Interviewer: The target is the TrpR-like protein YerC/YecD from Eubacteriales: MTKQPDERKALLFSAVLSLKTPEECENFFCDLCTKTELREMTKRLWAAKLILEGKKYSEIVEETGLSTATITRVNGSLRDGSEGYMTVLSRILKNTEEGK

The starting antibody Fv, with heavy (HC) and light (LC) chains each numbered sequentially, is: VH: DVQLQESGPSLVKPSQTLSLTCSVTGDSVSDGEWSWIRKFPGNRLEYMGYVGADDATHYNPSLKSRISITRDTSKNQYYLDLNSVTTEDTATYYCANDMLHYWGQGTLVTVSA VL: DIVLTQSPATLSVTPGNSVSLSCRASQSVSGNLHWYQQKSHESPRLLIKAVSLRMSGIPSRFSGSGSGTDFTLSINSVETEDFGMYFCQQDYKGKVTFGGGTKLEIK

Here is the predicted structure of the unmutated complex.
Amino acid sequence: MTKQPDERKALLFSAVLSLKTPEECENFFCDLCTKTELREMTKRLWAAKLILEGKKYSEIVEETGLSTATITRVNGSLRDGSEGYMTVLSRILKNTEEGK
Amino acid sequence: DVQLQESGPSLVKPSQTLSLTCSVTGDSVSDGEWSWIRKFPGNRLEYMGYVGADDATHYNPSLKSRISITRDTSKNQYYLDLNSVTTEDTATYYCANDMLHYWGQGTLVTVSA
Amino acid sequence: DIVLTQSPATLSVTPGNSVSLSCRASQSVSGNLHWYQQKSHESPRLLIKAVSLRMSGIPSRFSGSGSGTDFTLSINSVETEDFGMYFCQQDYKGKVTFGGGTKLEIK
Repeated sequence: MTKQPDERKALLFSAVLSLKTPEECENFFCDLCTKTELREMTKRLWAAKLILEGKKYSEIVEETGLSTATITRVNGSLRDGSEGYMTVLSRILKNTEEGK
Repeated sequence: DVQLQESGPSLVKPSQTLSLTCSVTGDSVSDGEWSWIRKFPGNRLEYMGYVGADDATHYNPSLKSRISITRDTSKNQYYLDLNSVTTEDTATYYCANDMLHYWGQGTLVTVSA
Repeated sequence: DIVLTQSPATLSVTPGNSVSLSCRASQSVSGNLHWYQQKSHESPRLLIKAVSLRMSGIPSRFSGSGSGTDFTLSINSVETEDFGMYFCQQDYKGKVTFGGGTKLEIK
């Protein structure tokens, strides 16, 4: 394992963890990503949310425009991935419920 | 929304193959992973496995030498074959989508001589 | 295999009272813990996904909580249609197992 890839990841993760507002998030990701890259990332996260809500595949395709292969990959990550989707979405969706 | 319906025999003799069909409407079996689950007398649920994209399968290790799950995308159906059954395979069999949100009504299969 | 232990096996309650059903996992399942209701002669009905996310159409009297290995399904003000079996299910690392169930019955 080389130091340079780990250092680049550490910088990115520190940058993400430093963001305080939706405006800061938008500005940073718009600078970091192409419009297409950001759009695809938002669609994949939205698909993960819809999977947790129990939506069927045709519904997820309609809402996101993602391929069924991509949706299957997102679903696989929810069950057998790095736990990133599950960790983040359980926090965000729980906070929304409590804020009512 | 998604409807699943199991069909097949209700009685199977020991040592035979249990074969069930799940008919799906409202979504396509060519997409996602399609599961079989069974409930034994006494209310114990067991996940049996799935078939998914490119006919890839995943089976419960306790069944892997006896189980086969296949699909026919032209009929929008998928199938369970369980070989060499014994009376311990008596259960209600369910098909379900990969989120385990939509389930069939279940079919009781009794294994007896 | 991850074993899910549900307790109590049977819970008797007078309608209008509140109850809590326990599910304990033999190891951490992250947020991959889900709850089902099954009434007699029906298929399981998904109530709560990912610990606390109530499915569409599920009454707000149902809620889930917990983390790690200890999870709870709470039913505030039990109604007569709530009696039946309740199962927890986990799918951590793609391996699916179910708890043994709790029977909720009228006292």

Designer: Every structure and binding effect here is a computational prediction, not a measurement.

Interviewer: The first step is HC D98E, in CDR-H3. The aspartate hydrogen-bonds to target Y57 and N75. Where is the variant predicted to land relative to the starting template?

Designer: Below it. Glutamate keeps the bond to N75 but loses the one to Y57, and HC M99 also leaves Y57. The extra methylene probably misplaces the carboxylate.

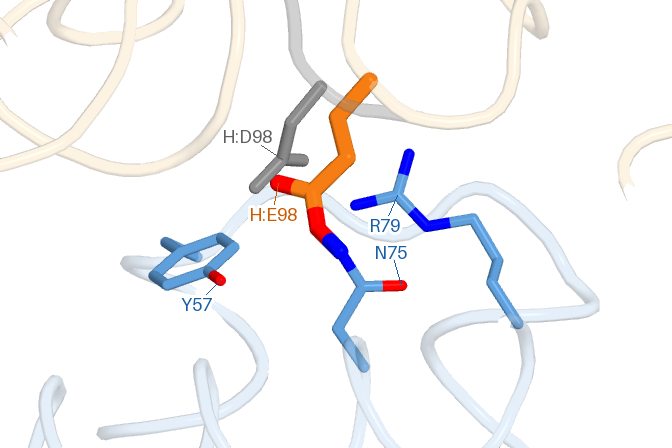
HC D98E beside target Y57, N75 and R79, with the old side chain gray, the new one orange and the target blue. Only one of the repeated predictions is pictured each time, with dashes for its possible hydrogen bonds; the text follows the consensus of the predictions, so the two can differ.

Interviewer: Next is HC H58S + LC S30G. H58 has no stable contact, while S30 hydrogen-bonds to target E83. Tell me whether this affects predicted binding.

Designer: It doesn't appear to. S58 stays clear of the target and G30 only grazes E83, so the serine's bond looks dispensable. The template stays.

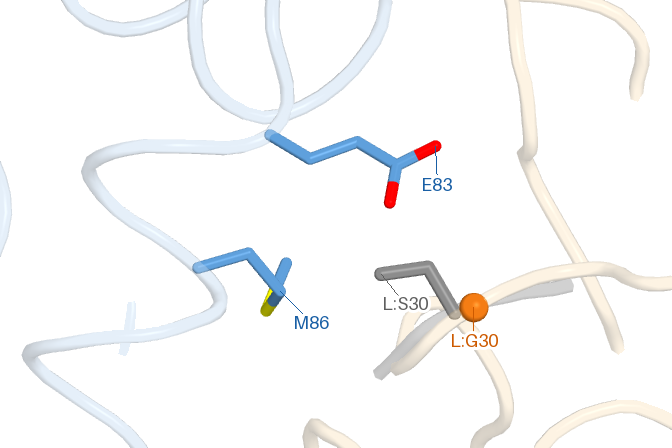
LC S30G near target E83 and M86.

Interviewer: LC K95R changes a CDR-L3 residue with no lasting target contact. Does it leave predicted affinity intact?

Designer: Yes. Arginine keeps the charge and doesn't engage the target either. The edit isn't carried forward.

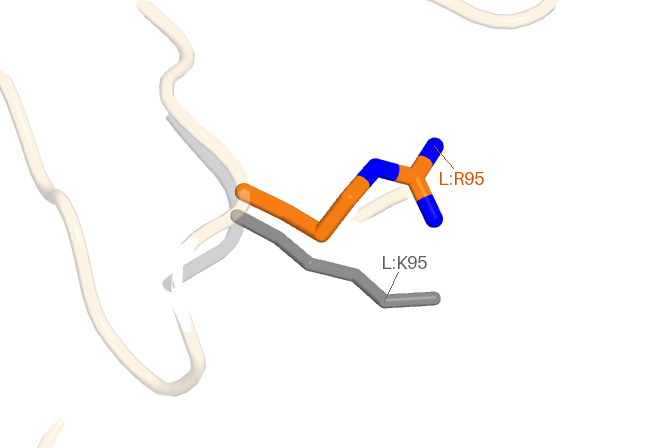
LC K95R, with no target residue close enough to draw.

Interviewer: LC K93 lies against target D80 and hydrogen-bonds to the backbones of R79 and G81. What happens to modelled binding with K93Y?

Designer: It weakens. Tyrosine retains only the backbone bond to R79. A rigid ring probably follows this target loop less well than flexible lysine.

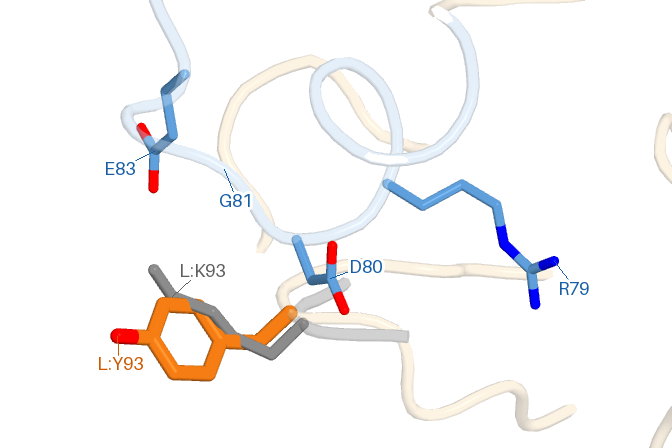
LC K93Y with target R79, D80, G81 and E83.

Interviewer: Now HC E33D + D98Q. E33, in CDR-H1, forms a salt bridge with target R79, and D98 bonds to Y57 and N75. Where do the predictions put this pair?

Designer: Above the template, so it becomes the new one. The binder shifts its pose. D33 keeps the salt bridge and adds a bond to N75, which Q98 only brushes. HC Y50 now bonds to R79, and HC M99 meets target L78. The shorter acid may draw R79 into a closer fit, but neither edit can be credited alone.

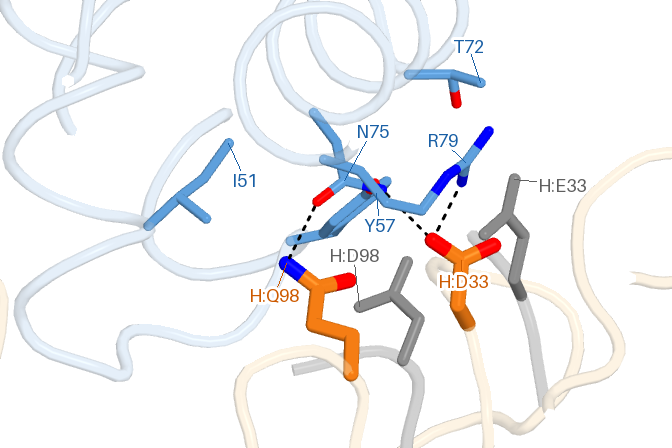
HC E33D + D98Q with target I51, Y57, T72, N75 and R79.

Interviewer: Then HC D31H + LC N32S. D31 rests on target Y57, while N32 bonds to E83 and touches M86. Does predicted binding respond?

Designer: Not appreciably, and the template stays. H31 touches both Y57 and T68, while S32 keeps the E83 bond but loses M86. The gain and loss may cancel.

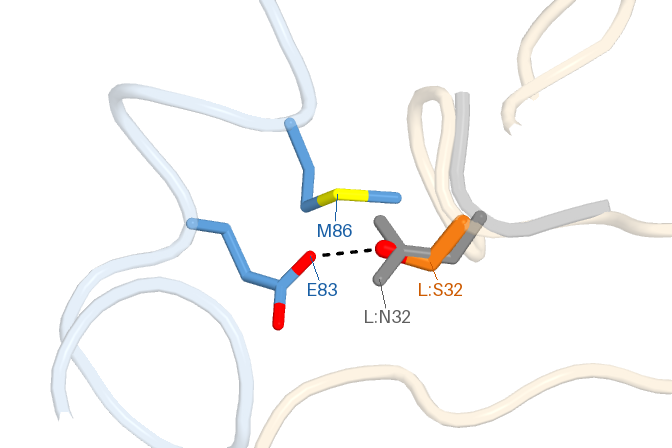
LC N32S beside target E83 and M86.

Interviewer: The next step is HC A53V + LC S30R + D91H + K93D. A53 skims target T72, S30 bonds to T87, D91 lightly touches R79, E83 and M86, and K93 lies against E83, bonding through its backbone. Is expected affinity preserved?

Designer: It is, with no gain to keep. V53 settles against T72, R30 meets E83 without a salt bridge, and H91 stays marginal. D93 retains the backbone bond, which may explain why reversing that charge is tolerated here.

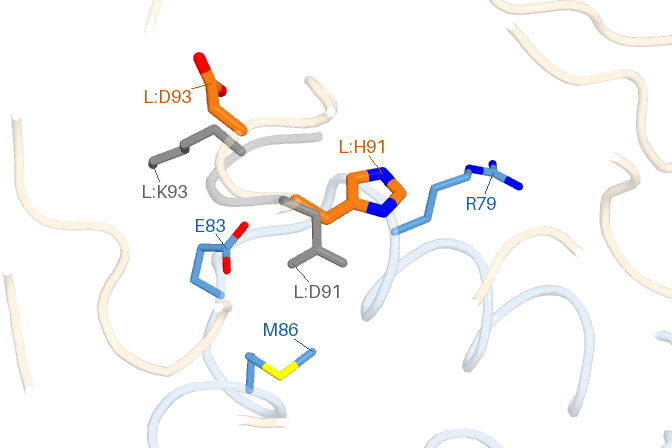
LC D91H + K93D near target R79, E83 and M86.

Interviewer: HC Q98 only brushes target N75, and LC G31 is at the edge of M86 and S90. What do the predictions show for HC Q98F + LC G31A?

Designer: Roughly unchanged binding, so we keep the template. F98 lies against R79, a natural partner for an aromatic ring, and A31 meets M86. Lost LC contacts with target L52, E83 and L93 may offset that.

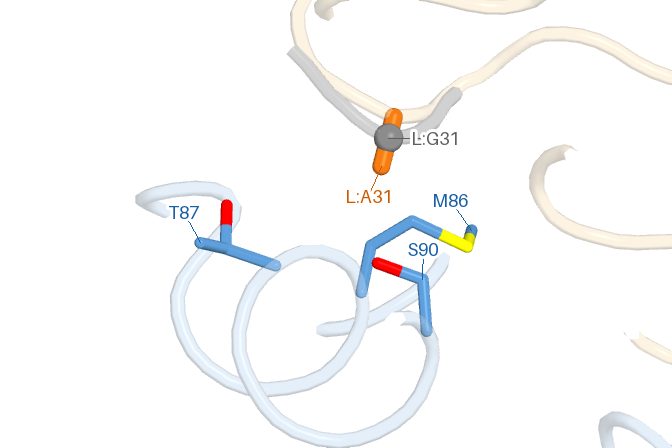
LC G31A with target M86, T87 and S90.

Interviewer: Consider HC D31H + Q98F + LC S30G + N32S. The old residues touch target Y57, N75, T87, and E83 with M86, respectively. Where is this combination predicted to land?

Designer: Above the template, and all four edits go forward. H31 covers Y57 and T68, F98 lies against R79, S32 holds E83, and G30 lets go of the target. Each has appeared in a neutral step, so small benefits may be adding up, but none is isolated.

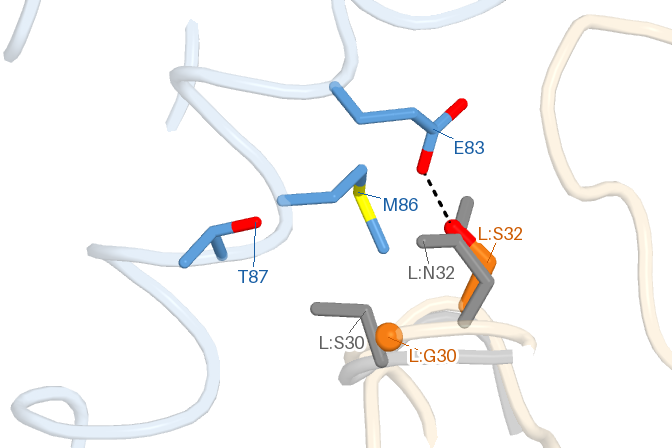
LC S30G + N32S near target E83, M86 and T87.

Interviewer: Now LC G31A alone, where glycine still just reaches target M86 and S90. Tell me whether modelled binding changes.

Designer: It doesn't seem to. The methyl meets M86, while HC M99 loses target I51 and LC K93 loses its packing against E83. It looks like an even trade, and glycine stays.

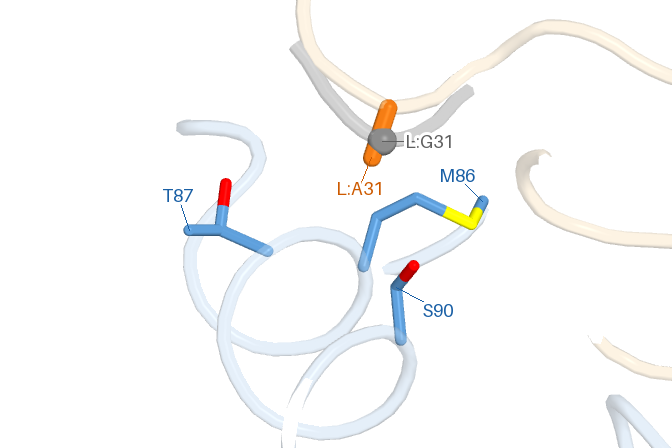
LC G31A beside target M86, T87 and S90.

Interviewer: HC G32 has faint contact with target Y57 and N75. Does G32D leave predicted affinity intact?

Designer: No, it drops. D32 leans on Y57 and bonds to N75, but neighbouring HC D33 loses both its N75 bond and its R79 salt bridge. The new acid seems to displace a more valuable one.

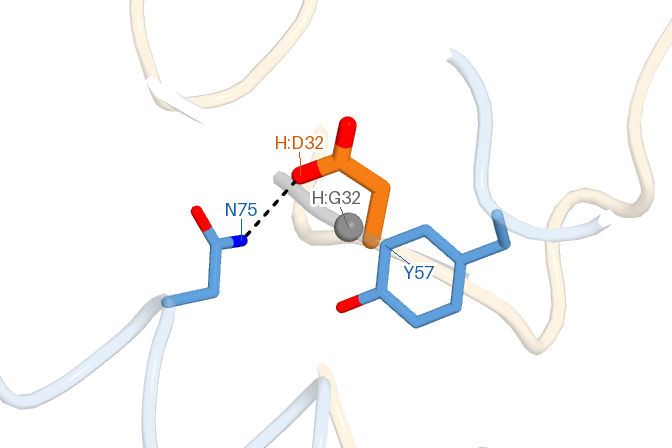
HC G32D with target Y57 and N75.

Interviewer: HC D33 holds target N75 and R79, and LC S32 bonds to E83. What is expected if we restore the originals with HC D33E + LC S32N?

Designer: Weaker binding. All those interactions persist, and N32 even regains M86, so the contacts don't explain it. The shorter side chains may simply fit this pose with less strain.

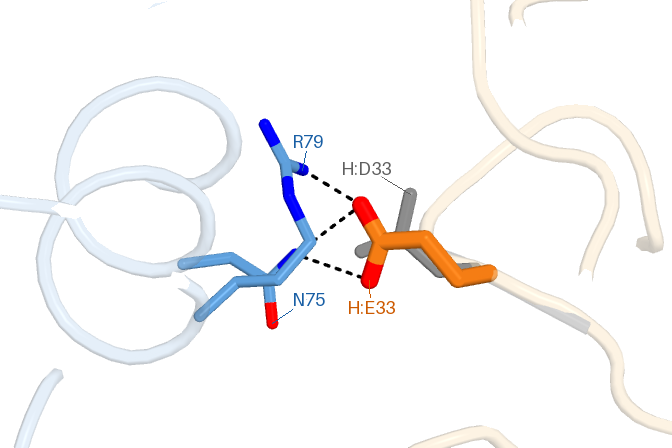
HC D33E beside target N75 and R79.

Interviewer: Next, HC Y50F + LC G31L. Y50, in CDR-H2, lies along target R79 and hydrogen-bonds to it, while G31 skirts M86 and S90. How does the prediction compare with the template?

Designer: It falls far below. F50 still touches R79 but lacks the hydroxyl for the bond. L31 presses against T87 and S90, possibly crowding that helix. Either edit, or both, could be responsible.

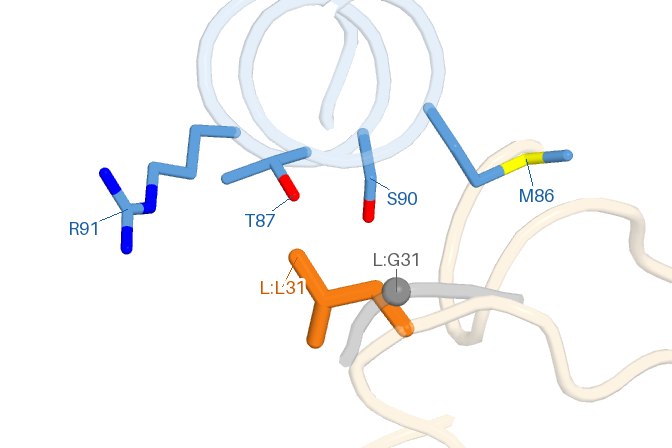
LC G31L with target M86, T87, S90 and R91.

Interviewer: HC M99 nestles against target I51 and L78. LC R54, in CDR-L2, touches N95 and bonds to it through the backbone. Does HC M99N + LC R54M affect predicted binding?

Designer: It seems to: binding weakens. N99 only grazes I51 and N75, and HC H101 loses its bond to the I51 backbone. M54 keeps just the backbone bond. A short polar residue probably covers the hydrophobic patch poorly, though the LC edit may contribute.

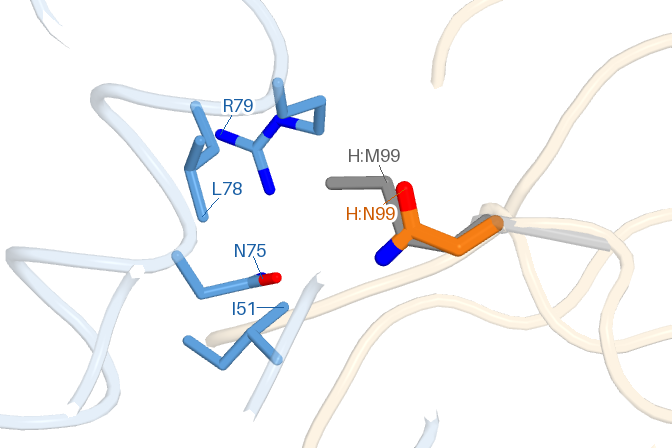
HC M99N near target I51, N75, L78 and R79.

Interviewer: Now HC Y102F + LC G31D + S32G + L53F. Y102 bonds to the backbone of target G54, G31 borders M86 and S90, S32 bonds to E83, and L53 sits against L52 and L93. Does expected affinity hold?

Designer: No, it drops sharply. F102 and G32 lack the hydroxyls that made those bonds, and F53 trades L52 for E53. D31 does bond to S90, but that apparently can't make up for the losses. The blame can't be divided among the edits.

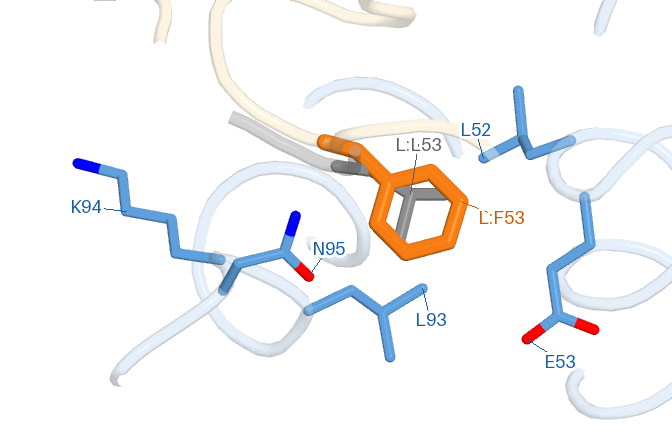
LC L53F with target L52, E53, L93, K94 and N95.

Interviewer: Then HC D27E + LC G31E + R54S + G94D. D27 touches target K56, G31 borders M86 and S90, R54 holds N95, and G94 pairs backbone to backbone with R79. What happens to modelled binding?

Designer: It gets much weaker. E27 moves to Y57, E31 lies against M86 and S90, and S54 loses the target. D94 gives up the R79 bond and puts its negative charge beside target D80. That repulsion is a plausible cause, though it isn't isolated.

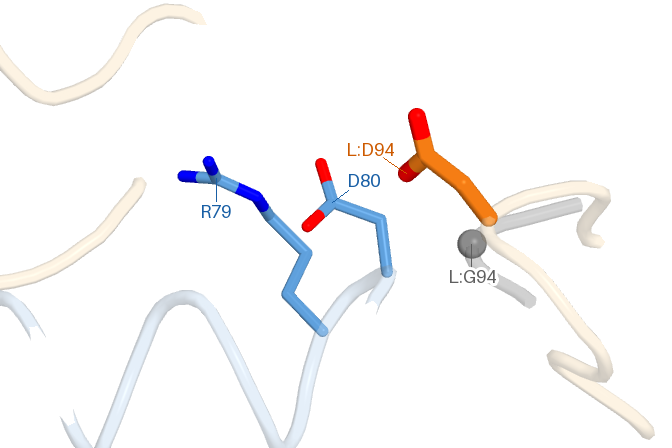
LC G94D beside target R79 and D80.

Interviewer: HC G32 lies just beside target Y57 and N75, and HC Y102 bonds to the G54 backbone. Where is HC G32N + Y102T predicted to land?

Designer: Below the template. N32 meets Y57, but HC H31 loses target T68, and T102 no longer reaches the target. As with aspartate, a side chain at HC 32 may disturb its neighbours, and the missing tyrosine bond could add to the cost.

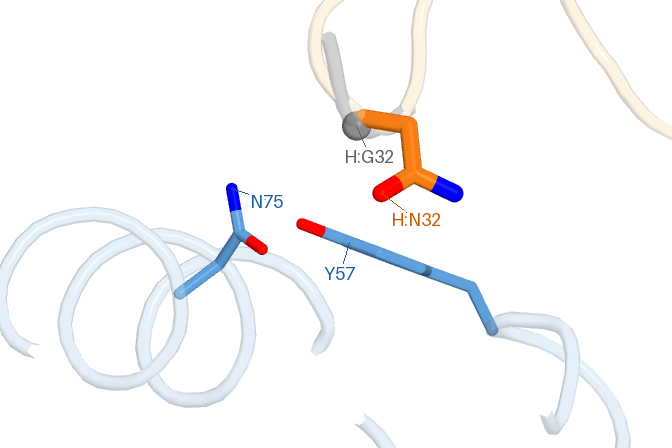
HC G32N with target Y57 and N75.

Interviewer: HC L100, in CDR-H3, makes no stable target contact. Tell me whether L100G affects predicted binding.

Designer: It seems to: binding improves, and this becomes the template. Glycine doesn't touch the target either. HC H101 gains target E53 while losing its I51 backbone bond, HC V2 reaches K56, and LC R54 forms a salt bridge with E97. The effect is presumably indirect, with glycine letting the loop settle differently.

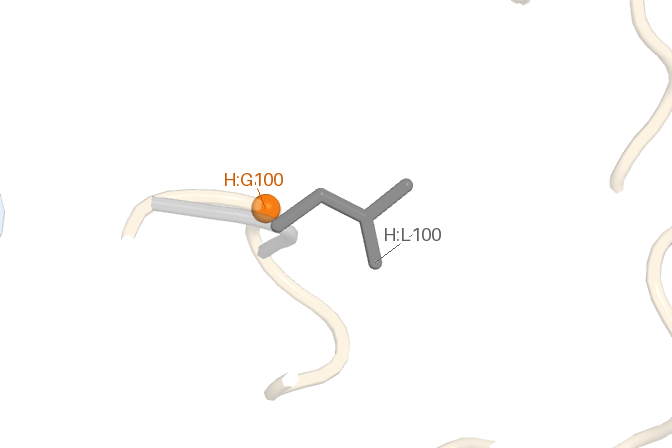
HC L100G, with no target residue near enough to draw.

Interviewer: Which design is best overall?

Designer: That one. It carries HC D31H + E33D + D98F + L100G and LC S30G + N32S, and is predicted to bind far better than the start, with a confidently modelled interface. Its sequence is: VH: DVQLQESGPSLVKPSQTLSLTCSVTGDSVSHGDWSWIRKFPGNRLEYMGYVGADDATHYNPSLKSRISITRDTSKNQYYLDLNSVTTEDTATYYCANFMGHYWGQGTLVTVSA VL: DIVLTQSPATLSVTPGNSVSLSCRASQSVGGSLHWYQQKSHESPRLLIKAVSLRMSGIPSRFSGSGSGTDFTLSINSVETEDFGMYFCQQDYKGKVTFGGGTKLEIK

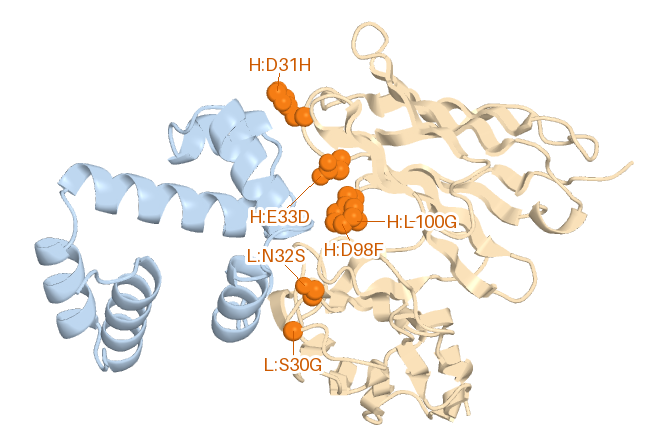
The final complex, with the target pale blue, the binder pale orange and side chains that differ from the start as orange spheres.

Interviewer: What does this target want from a binder?

Designer: The predictions favor surrounding target R79: a short acid at HC 33 that also bonds to N75, tyrosine at HC 50, an aromatic ring at HC 98, and glycine at LC 94 for the backbone bond.

They also favor hydrophobic cover, with HC M99 on target I51 and L78 and LC L53 on L52. Around these, HC H31 meets target Y57 and T68, HC H101 and Y102 bond to the backbone at G54, LC S32 bonds to E83, and LC R54 pairs with E97. Small residues suit the loops: glycine at HC 32 and 100, and glycine or alanine at LC 31.

They disfavor a side chain at HC 32 that unsettles its neighbours, larger residues at LC 31, an acid beside target D80, and removing hydroxyls that make hydrogen bonds. Much of that rests on combined edits, so it is less certain for any single position.